Reading a Binding Surface: A Minibinder Against a Pilus Usher Domain

The surface that the binder covers is built mostly from loops of the target. One stretch, Arg26 to Gln31, is polar and carries positive charge on Arg26 and Lys29. A second, around Pro51 to Gln55, offers the greasy side chains of Pro51 and Leu54. Close by lie Val60 and the acidic Asp61, then a short run from Pro63 to Lys67 that includes Leu65. The target is a FimD/PapC N-terminal domain-containing protein from Serratia; proteins of this family are outer-membrane ushers that help assemble pili. Every structure and every outcome described here is computed, and nothing has been measured.

Target sequence: ALQPGVYPFDIYVNLTQVDHKDVTFRQVKGQTASQPCLKVEDLRNYGIKLPKTLQAGSCVDLPALVKDATVSYDAAVQQINISVPQTM

The binder is a helical minibinder of 93 residues. In its starting model, the N-terminal loop and helix 1 face the charged stretch: Gly6 and Phe7 form backbone hydrogen bonds with target Lys29, and Asp9 makes a salt bridge with it. The end of helix 2 meets the greasy patch, where Leu53 packs on Pro51 and Leu54. Thr81 and Tyr83, near the start of helix 4, cover Ala64 and Leu65.

Starting binder sequence: NNYEAGFTDDEVEEYSAIFDDYLAYLEENGKSTDLSDEEKHKIFRIISVLSQLGMEYSEKTKKEWLEIIDYVMDNADDYDTIYDAFQAWLELQ

The predicted pose of the binder on its target:
Amino acid sequence: ALQPGVYPFDIYVNLTQVDHKDVTFRQVKGQTASQPCLKVEDLRNYGIKLPKTLQAGSCVDLPALVKDATVSYDAAVQQINISVPQTM
Amino acid sequence: NNYEAGFTDDEVEEYSAIFDDYLAYLEENGKSTDLSDEEKHKIFRIISVLSQLGMEYSEKTKKEWLEIIDYVMDNADDYDTIYDAFQAWLELQ
């Protein structure tokens, strides 16, 4: 399982690569694998519409904000996959 | 605890205080505090979302927070996301 830390990941939105950057992974309860912290400012740069009042620098719970959104990752190939039904 | 899944230890510590206040709110309003793990988890997610939206939790904002949590819990099936339910609560004010 991926340990907490900062790792270079390719980031995809709806199967299109939108970024390559260091992503912070945090230990969370109930999961042995750490989870990526996706930032508000990055997600907006990827074209994902988010509430204007979200705090900058926070780790976004995307499914709580965007209908049918999912976030997953594959540590073996260092890819994060973001799926949203409407990016614009 | 399954209901704390997906949160860091620091987040759980912070959110648990608000969660306890919501349990007291339920008792004050004659509602059951015998919540499933799924319901408890949803409460934690609501708290997390309000925090990410920049709402400060204090004695000044406590009543508003607890009313929002209760509204979202009561009306979850009517909305696609926690954020949509929160927006609906705002429109009622």

The first variant is p.Glu4Leu/p.Ala5Glu/p.Ser16Gly. Glu4 and Ala5 sit in the binder's N-terminal loop, Glu4 against target Lys29 and Ala5 only lightly against Lys29 and Gly30. Ser16, in helix 1, has no steady target contact. The variant is superior by the score and becomes the current lead. Leu4 still packs on Lys29, while Glu5 now packs on Gly30 and Gln31. The longer side chain at position 5 probably helps by reaching more of the loop, though the three changes are not separated.

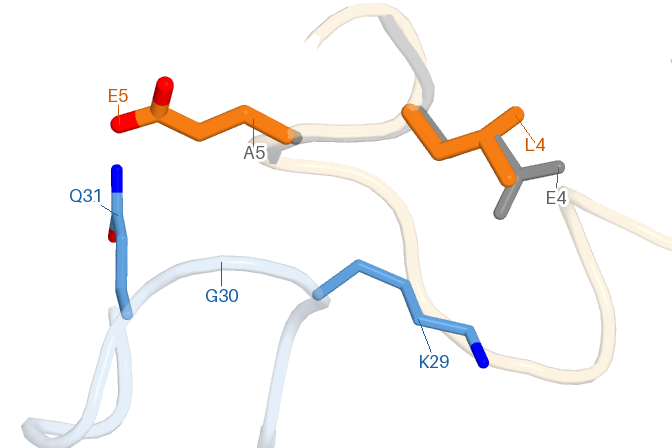
Close-up of p.Ala5Glu and p.Glu4Leu near target Lys29, Gly30 and Gln31, with the old side chains gray, the new ones orange and the target's residues blue. Only one of the repeated predictions is pictured each time, with dashes for its possible hydrogen bonds; the text goes by what most predictions agree on, which may be fewer bonds.

Next comes p.Gln52Met/p.Leu66Phe. Gln52, in helix 2, shares a backbone hydrogen bond with target Gln55, and its side chain hydrogen-bonds to the backbone of Asp61. Leu66, in helix 3, does not steadily touch the target. By the score this variant is superior, and it replaces the current lead. Met52 keeps the backbone bond, gives up the side-chain one, and packs on Leu54, Val60, Asp61 and Leu65. A nonpolar side chain likely suits this largely greasy pocket better, but Phe66 may also contribute.

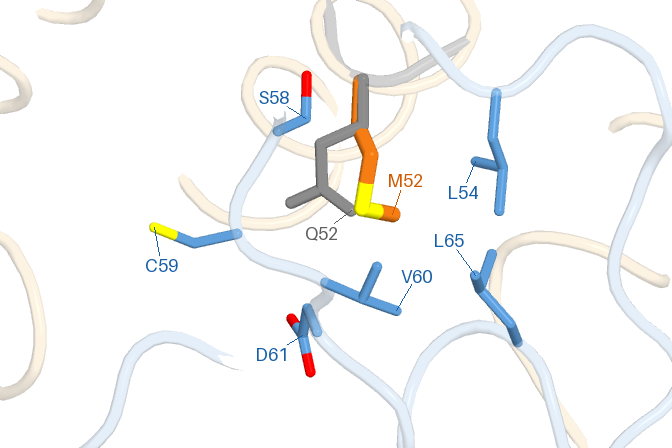
Close-up of p.Gln52Met beside target Leu54, Ser58, Cys59, Val60, Asp61 and Leu65.

The variant p.Leu53Met/p.Gly54Asn/p.Tyr83Met alters three neighbors of the greasy patch. Leu53 packs on Pro51 and Leu54, Gly54 lightly touches Thr53 and Gln55, and Tyr83 packs on Pro51 and Leu65 while its backbone bonds with Ala64. It is inferior by the score, so the current lead stands. Both methionines keep the contacts of the residues they replace, and Asn54 even packs on Gln55. The contacts therefore do not explain the result.

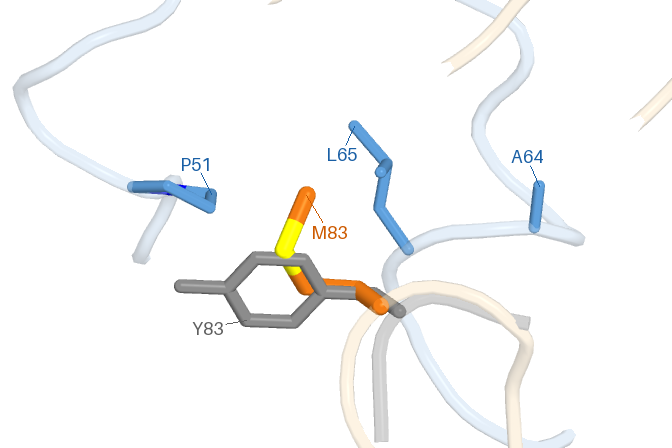
Close-up of p.Tyr83Met beside target Pro51, Ala64 and Leu65.

In p.Gly6Phe/p.Tyr83Phe, one change falls in the N-terminal loop, where Gly6 forms its backbone hydrogen bond with Lys29, and the other at Tyr83, on Pro51, Leu65 and Ala64. The variant is far inferior by the score and is set aside. Phe83 retains every listed contact of the tyrosine. Phe6, however, loses the bond to Lys29 and only grazes Val28; elsewhere, Leu53 lets go of Pro51 and Ile82 gains packing on Ala64. A bulky ring at position 6 is probably too large for the loop to keep its place.

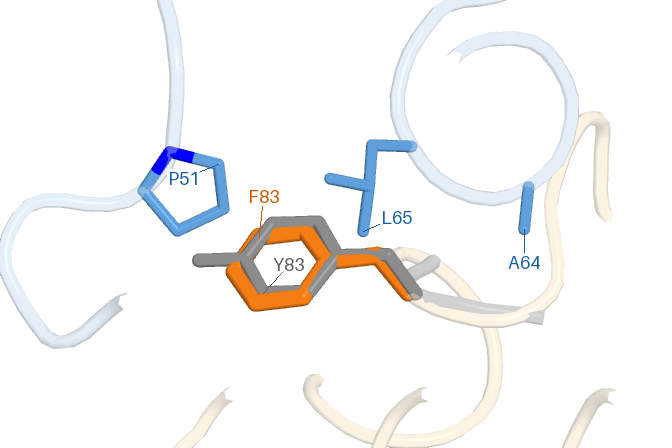
Close-up of p.Tyr83Phe beside target Pro51, Ala64 and Leu65.

Two positions in helix 2 change in p.Ser48Arg/p.Leu53Phe. Ser48 makes no steady contact with the target; Leu53 packs on Pro51 and Leu54. This variant is superior by the score and is the new current lead. Arg48 packs on Asp61 and forms a salt bridge with it, while Phe53 keeps both of leucine's contacts and adds Thr53. Opposite charge at one position and a larger nonpolar surface at the other are both plausible reasons, and their shares cannot be told apart.

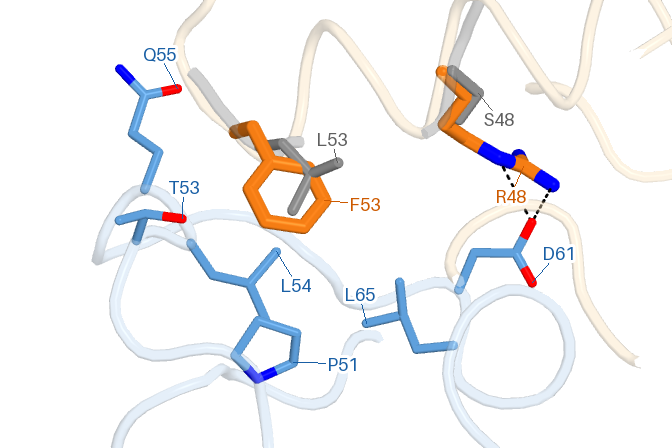
Close-up of p.Leu53Phe and p.Ser48Arg near target Pro51, Thr53, Leu54, Gln55, Asp61 and Leu65.

The variant p.Glu5Ser/p.Arg48Met returns to two positions altered earlier. Glu5 packs on Gly30 in the current lead, and Arg48 holds Asp61 through packing and a salt bridge. The outcome is inferior by the score, and the lead is unchanged. Ser5 makes only light contact with Lys29, Gly30 and Gln31. Met48 still packs on Asp61, but an uncharged side chain cannot form the salt bridge, and that loss likely matters.

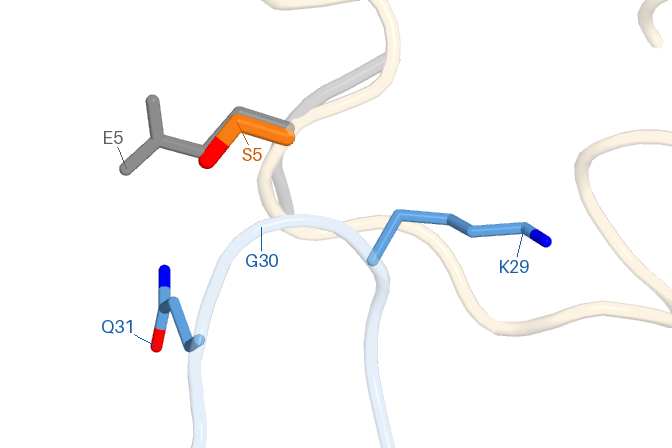
Close-up of p.Glu5Ser beside target Lys29, Gly30 and Gln31.

With p.Met52Lys/p.Phe53Val, both main side chains at the end of helix 2 change. Met52 fills the pocket of Leu54, Val60, Asp61 and Leu65; Phe53 covers Pro51, Thr53 and Leu54. The variant is far inferior by the score, leaving the lead in place. The model no longer places the binder reliably, so no new contacts can be read. A charged lysine among greasy residues and a smaller valine in place of phenylalanine both plausibly weaken the predicted interface.

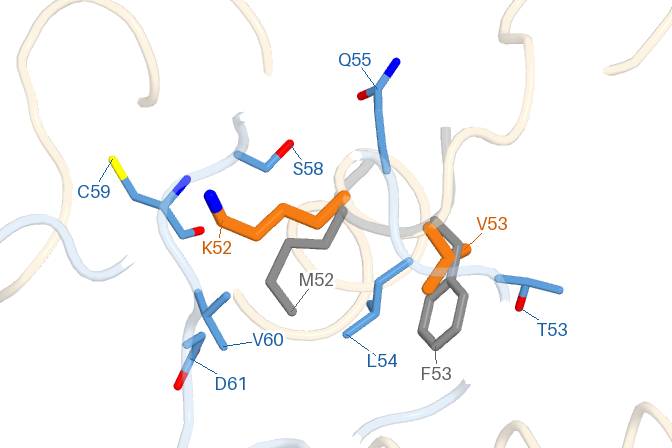
Close-up of p.Met52Lys and p.Phe53Val, with the variant laid onto the earlier design's pose, near target Thr53, Leu54, Gln55, Ser58, Cys59, Val60 and Asp61.

The variant p.Met52Phe/p.Gly54Met/p.Ile82Gln puts an aromatic ring in the Met52 pocket. It also alters Gly54, which brushes Gln55, and Ile82, at the start of helix 4, which brushes Ala64. By the score it is far inferior, and the current lead remains. Phe52 keeps the backbone bond with Gln55 and packs on Leu54, Val60 and Asp61, yet it trades Leu65 for Ser58. The other two contacts stay slight. The rigid ring may fit this pocket less well than flexible methionine.

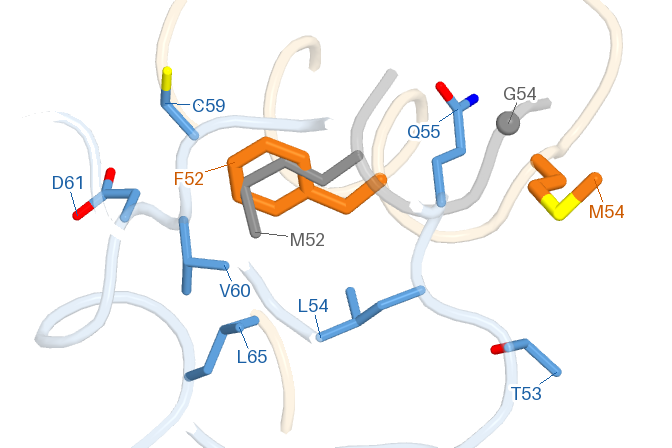
Close-up of p.Met52Phe and p.Gly54Met near target Thr53, Leu54, Gln55, Cys59, Val60, Asp61 and Leu65.

In p.Phe53Asn/p.Ile82Ser, polar side chains replace Phe53, which packs on Pro51, Thr53 and Leu54, and Ile82, which lightly touches Ala64. This one is far inferior by the score, and the lead is kept. Asn53 gains a hydrogen bond to Thr53 but loses the packing. Met52 also releases Leu54, and the backbone bond between Tyr83 and Ala64 disappears. One polar bond probably does not repay the lost nonpolar contact.

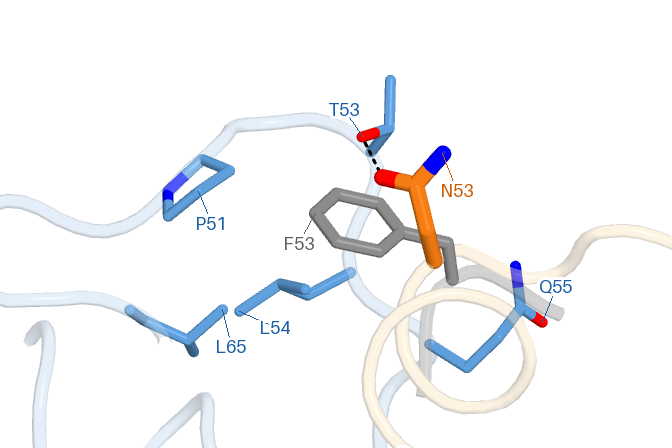
Close-up of p.Phe53Asn beside target Pro51, Thr53, Leu54, Gln55 and Leu65.

The variant p.Leu4Asp/p.Gly54His/p.Tyr83Phe touches three separate parts of the interface: Leu4 on Lys29, Gly54 beside Gln55, and Tyr83 on Pro51, Leu65 and Ala64. It proves inferior by the score, so the current lead carries on. Asp4 still packs on Lys29, His54 now packs on Gln55, and Phe83 keeps all of tyrosine's listed contacts. The one recorded loss is Glu5's packing on Gly30, which is a thin basis for explaining the result.

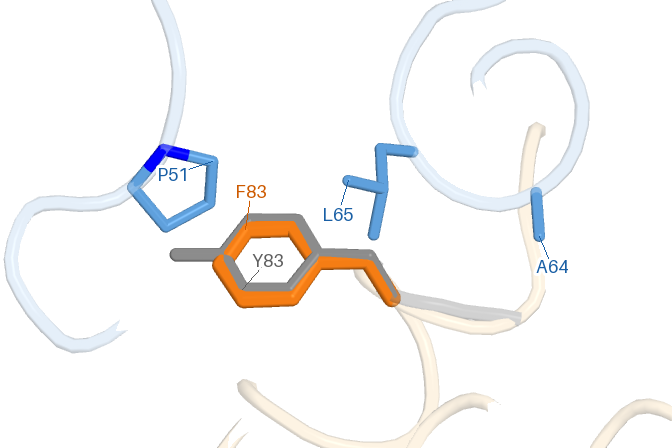
Close-up of p.Tyr83Phe, here in the triple variant, beside target Pro51, Ala64 and Leu65.

Aromatic residues occupy both helix 2 positions in p.Met52Phe/p.Phe53Tyr. In the current lead, Met52 packs on Leu54, Val60, Asp61 and Leu65, and Phe53 on Pro51, Thr53 and Leu54. The variant is far inferior by the score and is not adopted. Phe52 holds Val60 and Asp61, adds Ser58 and Cys59, but misses Leu54 and Leu65. Tyr53 keeps only Thr53. Tyrosine's added hydroxyl perhaps sits poorly against this greasy patch.

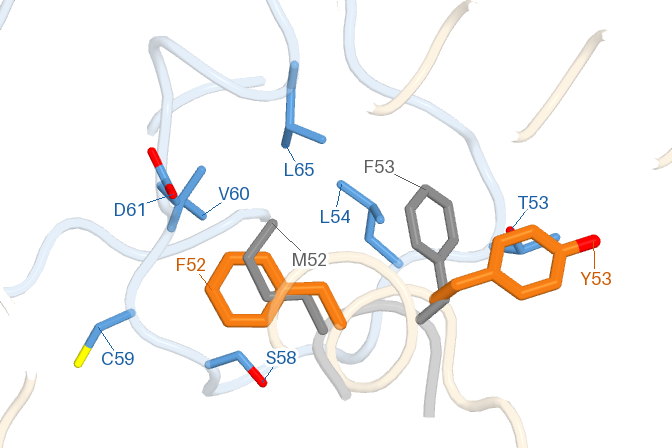
Close-up of p.Met52Phe and p.Phe53Tyr near target Thr53, Leu54, Ser58, Cys59, Val60, Asp61 and Leu65.

The variant p.Gly6His/p.Asp9Asn changes two partners of Lys29: Gly6, through its backbone hydrogen bond, and Asp9, through its salt bridge. The result is far inferior by the score, and the lead stays put. The backbone of His6 bonds to Gln35 instead, and Asn9 merely packs on Lys29. Leu4 and Glu5 lose their packing on Lys29 and Gly30. Asparagine carries no charge to pair with lysine, which likely accounts for part of the drop.

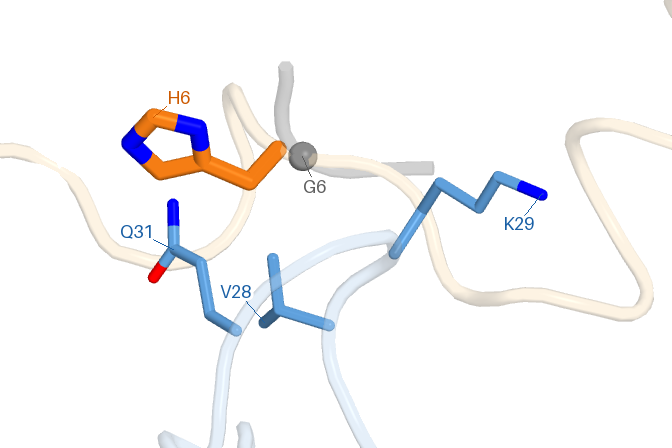
Close-up of p.Gly6His beside target Val28, Lys29 and Gln31.

In p.Phe7Ile/p.Gly54Leu, the N-terminal change is at Phe7, whose backbone bonds with Lys29, and the other is at Gly54, lightly placed by Gln55. The variant is far inferior by the score and goes no further. Ile7 keeps its backbone bond, while Leu54 has no steady contact. Around them, Gly6 switches its backbone bond from Lys29 to Gln35, Asp9 exchanges its salt bridge for a backbone bond with Gln27, and Glu5 leaves Gly30. The loop seems sensitive to the loss of the aromatic ring, though Leu54 may share the blame.

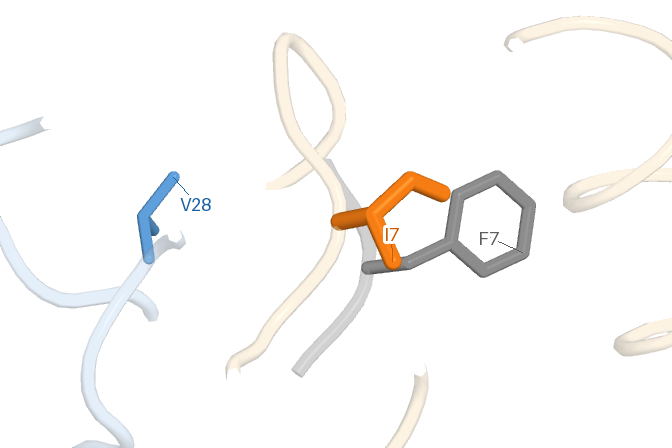
Close-up of p.Phe7Ile beside target Val28.

The variant p.Gly6Ile/p.Thr81Ser pairs the glycine bonded to Lys29 with Thr81, a loop residue that packs on Ala64, Leu65, Val66 and Lys67. It is far inferior by the score; the current lead holds. Ile6 loses the backbone bond and only skims Val28 and Gln31, and Ser81 touches its four neighbors lightly. Glu5 and Asp9 lose their contacts with Gly30 and Lys29, while Arg45 gains packing on Ala64. Added bulk at position 6 and serine's missing methyl group could both contribute.

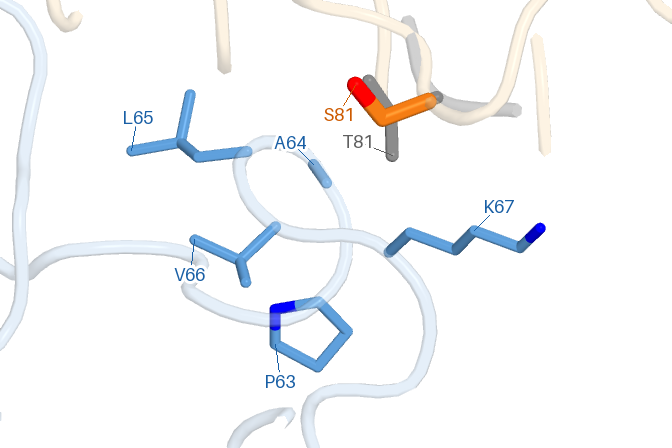
Close-up of p.Thr81Ser beside target Pro63, Ala64, Leu65, Val66 and Lys67.

With p.Gly6Ala/p.Phe7Met, the change at position 6 is the smallest possible gain in side-chain size, and Phe7 becomes a flexible methionine. Both old residues hold Lys29 through their backbones. The variant is inferior by the score, and the lead is retained. Met7 keeps its bond, but Ala6 packs on Val28 and its backbone bonds to Gln35. The whole binder shifts: Asn2, Leu4 and Thr8 gain contacts with Val71 or Gln35, while Leu4, Glu5 and Asp9 lose theirs with Lys29 or Gly30. Even a methyl group at position 6 may be too much here.

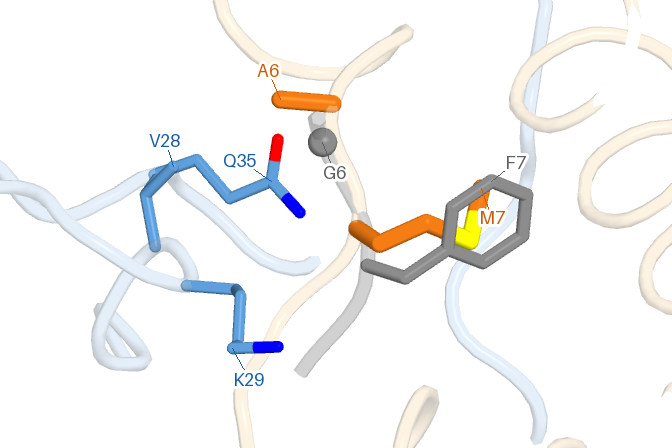
Close-up of p.Gly6Ala and p.Phe7Met near target Val28, Lys29 and Gln35.

The variant p.Glu5Val/p.Thr8Gln/p.Gly54Asn alters Glu5 on Gly30, Thr8 on Arg26, and Gly54 beside Gln55. By the score it is far inferior, and the current lead is unaltered. Gln8 packs on Arg26 and adds a hydrogen bond to it, and Asn54 packs on Gln55. Val5 only lightly touches Lys29, Gly30 and Gln31. Losing a long, charged side chain in this polar stretch is a possible reason, but the contacts gained elsewhere leave much unexplained.

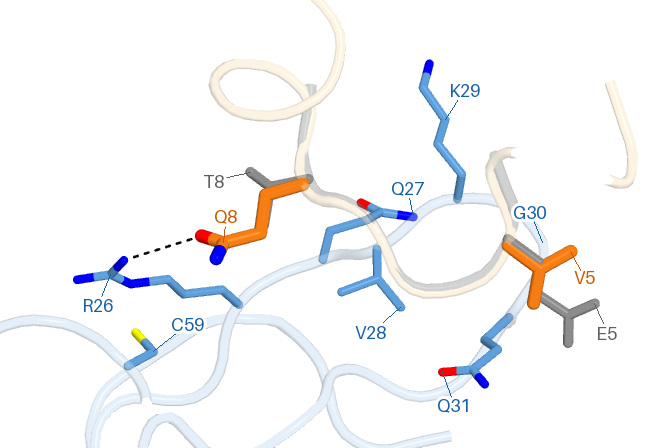
Close-up of p.Thr8Gln and p.Glu5Val near target Arg26, Gln27, Val28, Lys29, Gly30, Gln31 and Cys59.

In p.Gly6Asp/p.Met52Thr, the loop glycine bonded to Lys29 and the methionine in the greasy pocket change together. The outcome is far inferior by the score, and the lead remains in force. No dependable placement of the binder emerges, so neither new residue can be assigned contacts. Threonine is shorter and more polar than methionine and would be expected to fill the pocket poorly, but the aspartate at position 6 could be equally to blame.

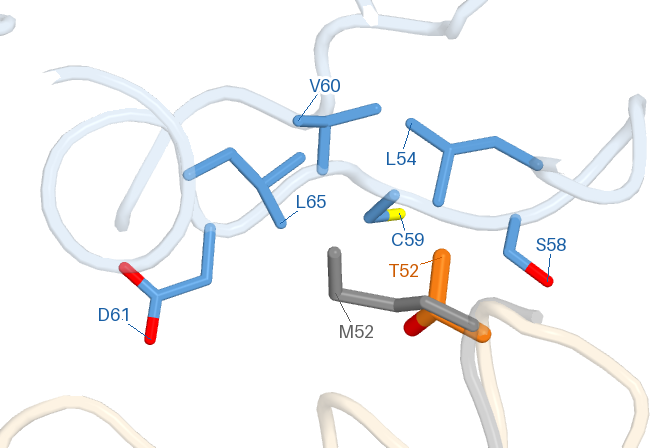
Close-up of p.Met52Thr beside target Leu54, Ser58, Cys59, Val60, Asp61 and Leu65.

The variant p.Met52Glu/p.Thr61Gly tests an acidic residue in the same pocket, together with a change at Thr61, a helix 3 residue without steady target contact. It is far inferior by the score, and the lead is kept. Glu52 preserves the backbone bond with Gln55, and its side chain hydrogen-bonds to the backbone of Asp61, but the packing is gone; Val49 gains contact with Leu65. A negative charge near Asp61 and greasy neighbors is probably unfavorable, although glycine within helix 3 may also do harm.

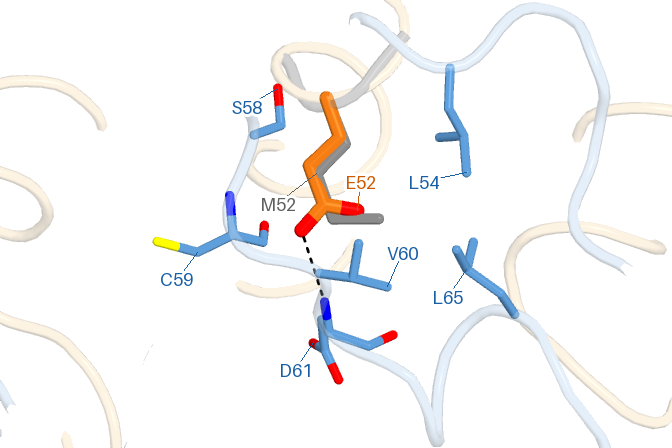
Close-up of p.Met52Glu beside target Leu54, Ser58, Cys59, Val60, Asp61 and Leu65.

The variant p.Thr8Ile/p.Asp9Leu places two greasy residues where Thr8 packs on Arg26 and Asp9 makes its salt bridge with Lys29. It is far inferior by the score, and the current lead is retained. Neither new residue has a steady contact. The binder shifts, Phe44 comes to pack on Lys29, and Leu4, Glu5 and Gly6 lose their contacts with Lys29 and Gly30. Nonpolar side chains likely make poor partners for these two positive charges.

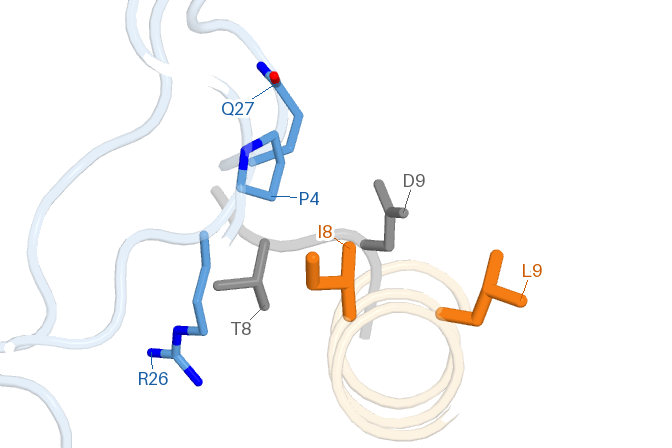
Close-up of p.Thr8Ile and p.Asp9Leu, with the old binder laid onto the new pose, near target Pro4, Arg26 and Gln27.

The best design overall is thus the lead set by p.Ser48Arg/p.Leu53Phe. It also carries p.Glu4Leu, p.Ala5Glu, p.Ser16Gly, p.Gln52Met and p.Leu66Phe, and it is far superior to the starting design by the score.

Final binder sequence: NNYLEGFTDDEVEEYGAIFDDYLAYLEENGKSTDLSDEEKHKIFRIIRVLSMFGMEYSEKTKKEWFEIIDYVMDNADDYDTIYDAFQAWLELQ

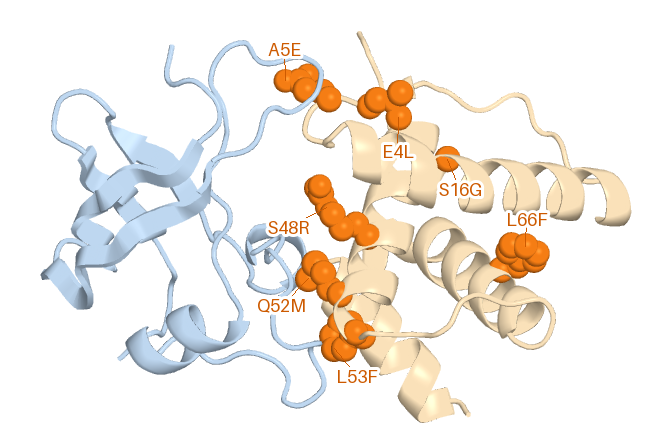
The whole final complex, with the target pale blue, the binder pale orange and the side chains that differ from the start shown as orange spheres.

What the predictions favor against this target is a binder that treats its two halves differently. At the end of helix 2, they favor a flexible, nonpolar methionine at position 52, against Leu54, Val60 and Leu65; lysine, glutamate, threonine and even phenylalanine all appear in far inferior variants. Next to it, position 53 favors phenylalanine on Pro51 and Leu54, with valine, asparagine and tyrosine best avoided. Arginine at position 48 suits the acidic Asp61.

Facing Arg26 and Lys29, the predictions favor glycine at position 6, since all five replacements tried there come with loss of its backbone bond to Lys29. They also favor an acidic Asp9, a long Glu5, and keeping Phe7 and Thr8. Near Ala64 and Leu65, Thr81 and Tyr83 are best left alone, though the contacts do not show why Tyr83 matters. Replacing Gly54 never accompanies an improvement, even when it adds contact with Gln55. Because every variant combines changes, each of these preferences is a reasoned expectation rather than an isolated effect. The broad lesson is to match greasy with greasy and charge with opposite charge, and to leave the tight loop at Gly6 uncrowded.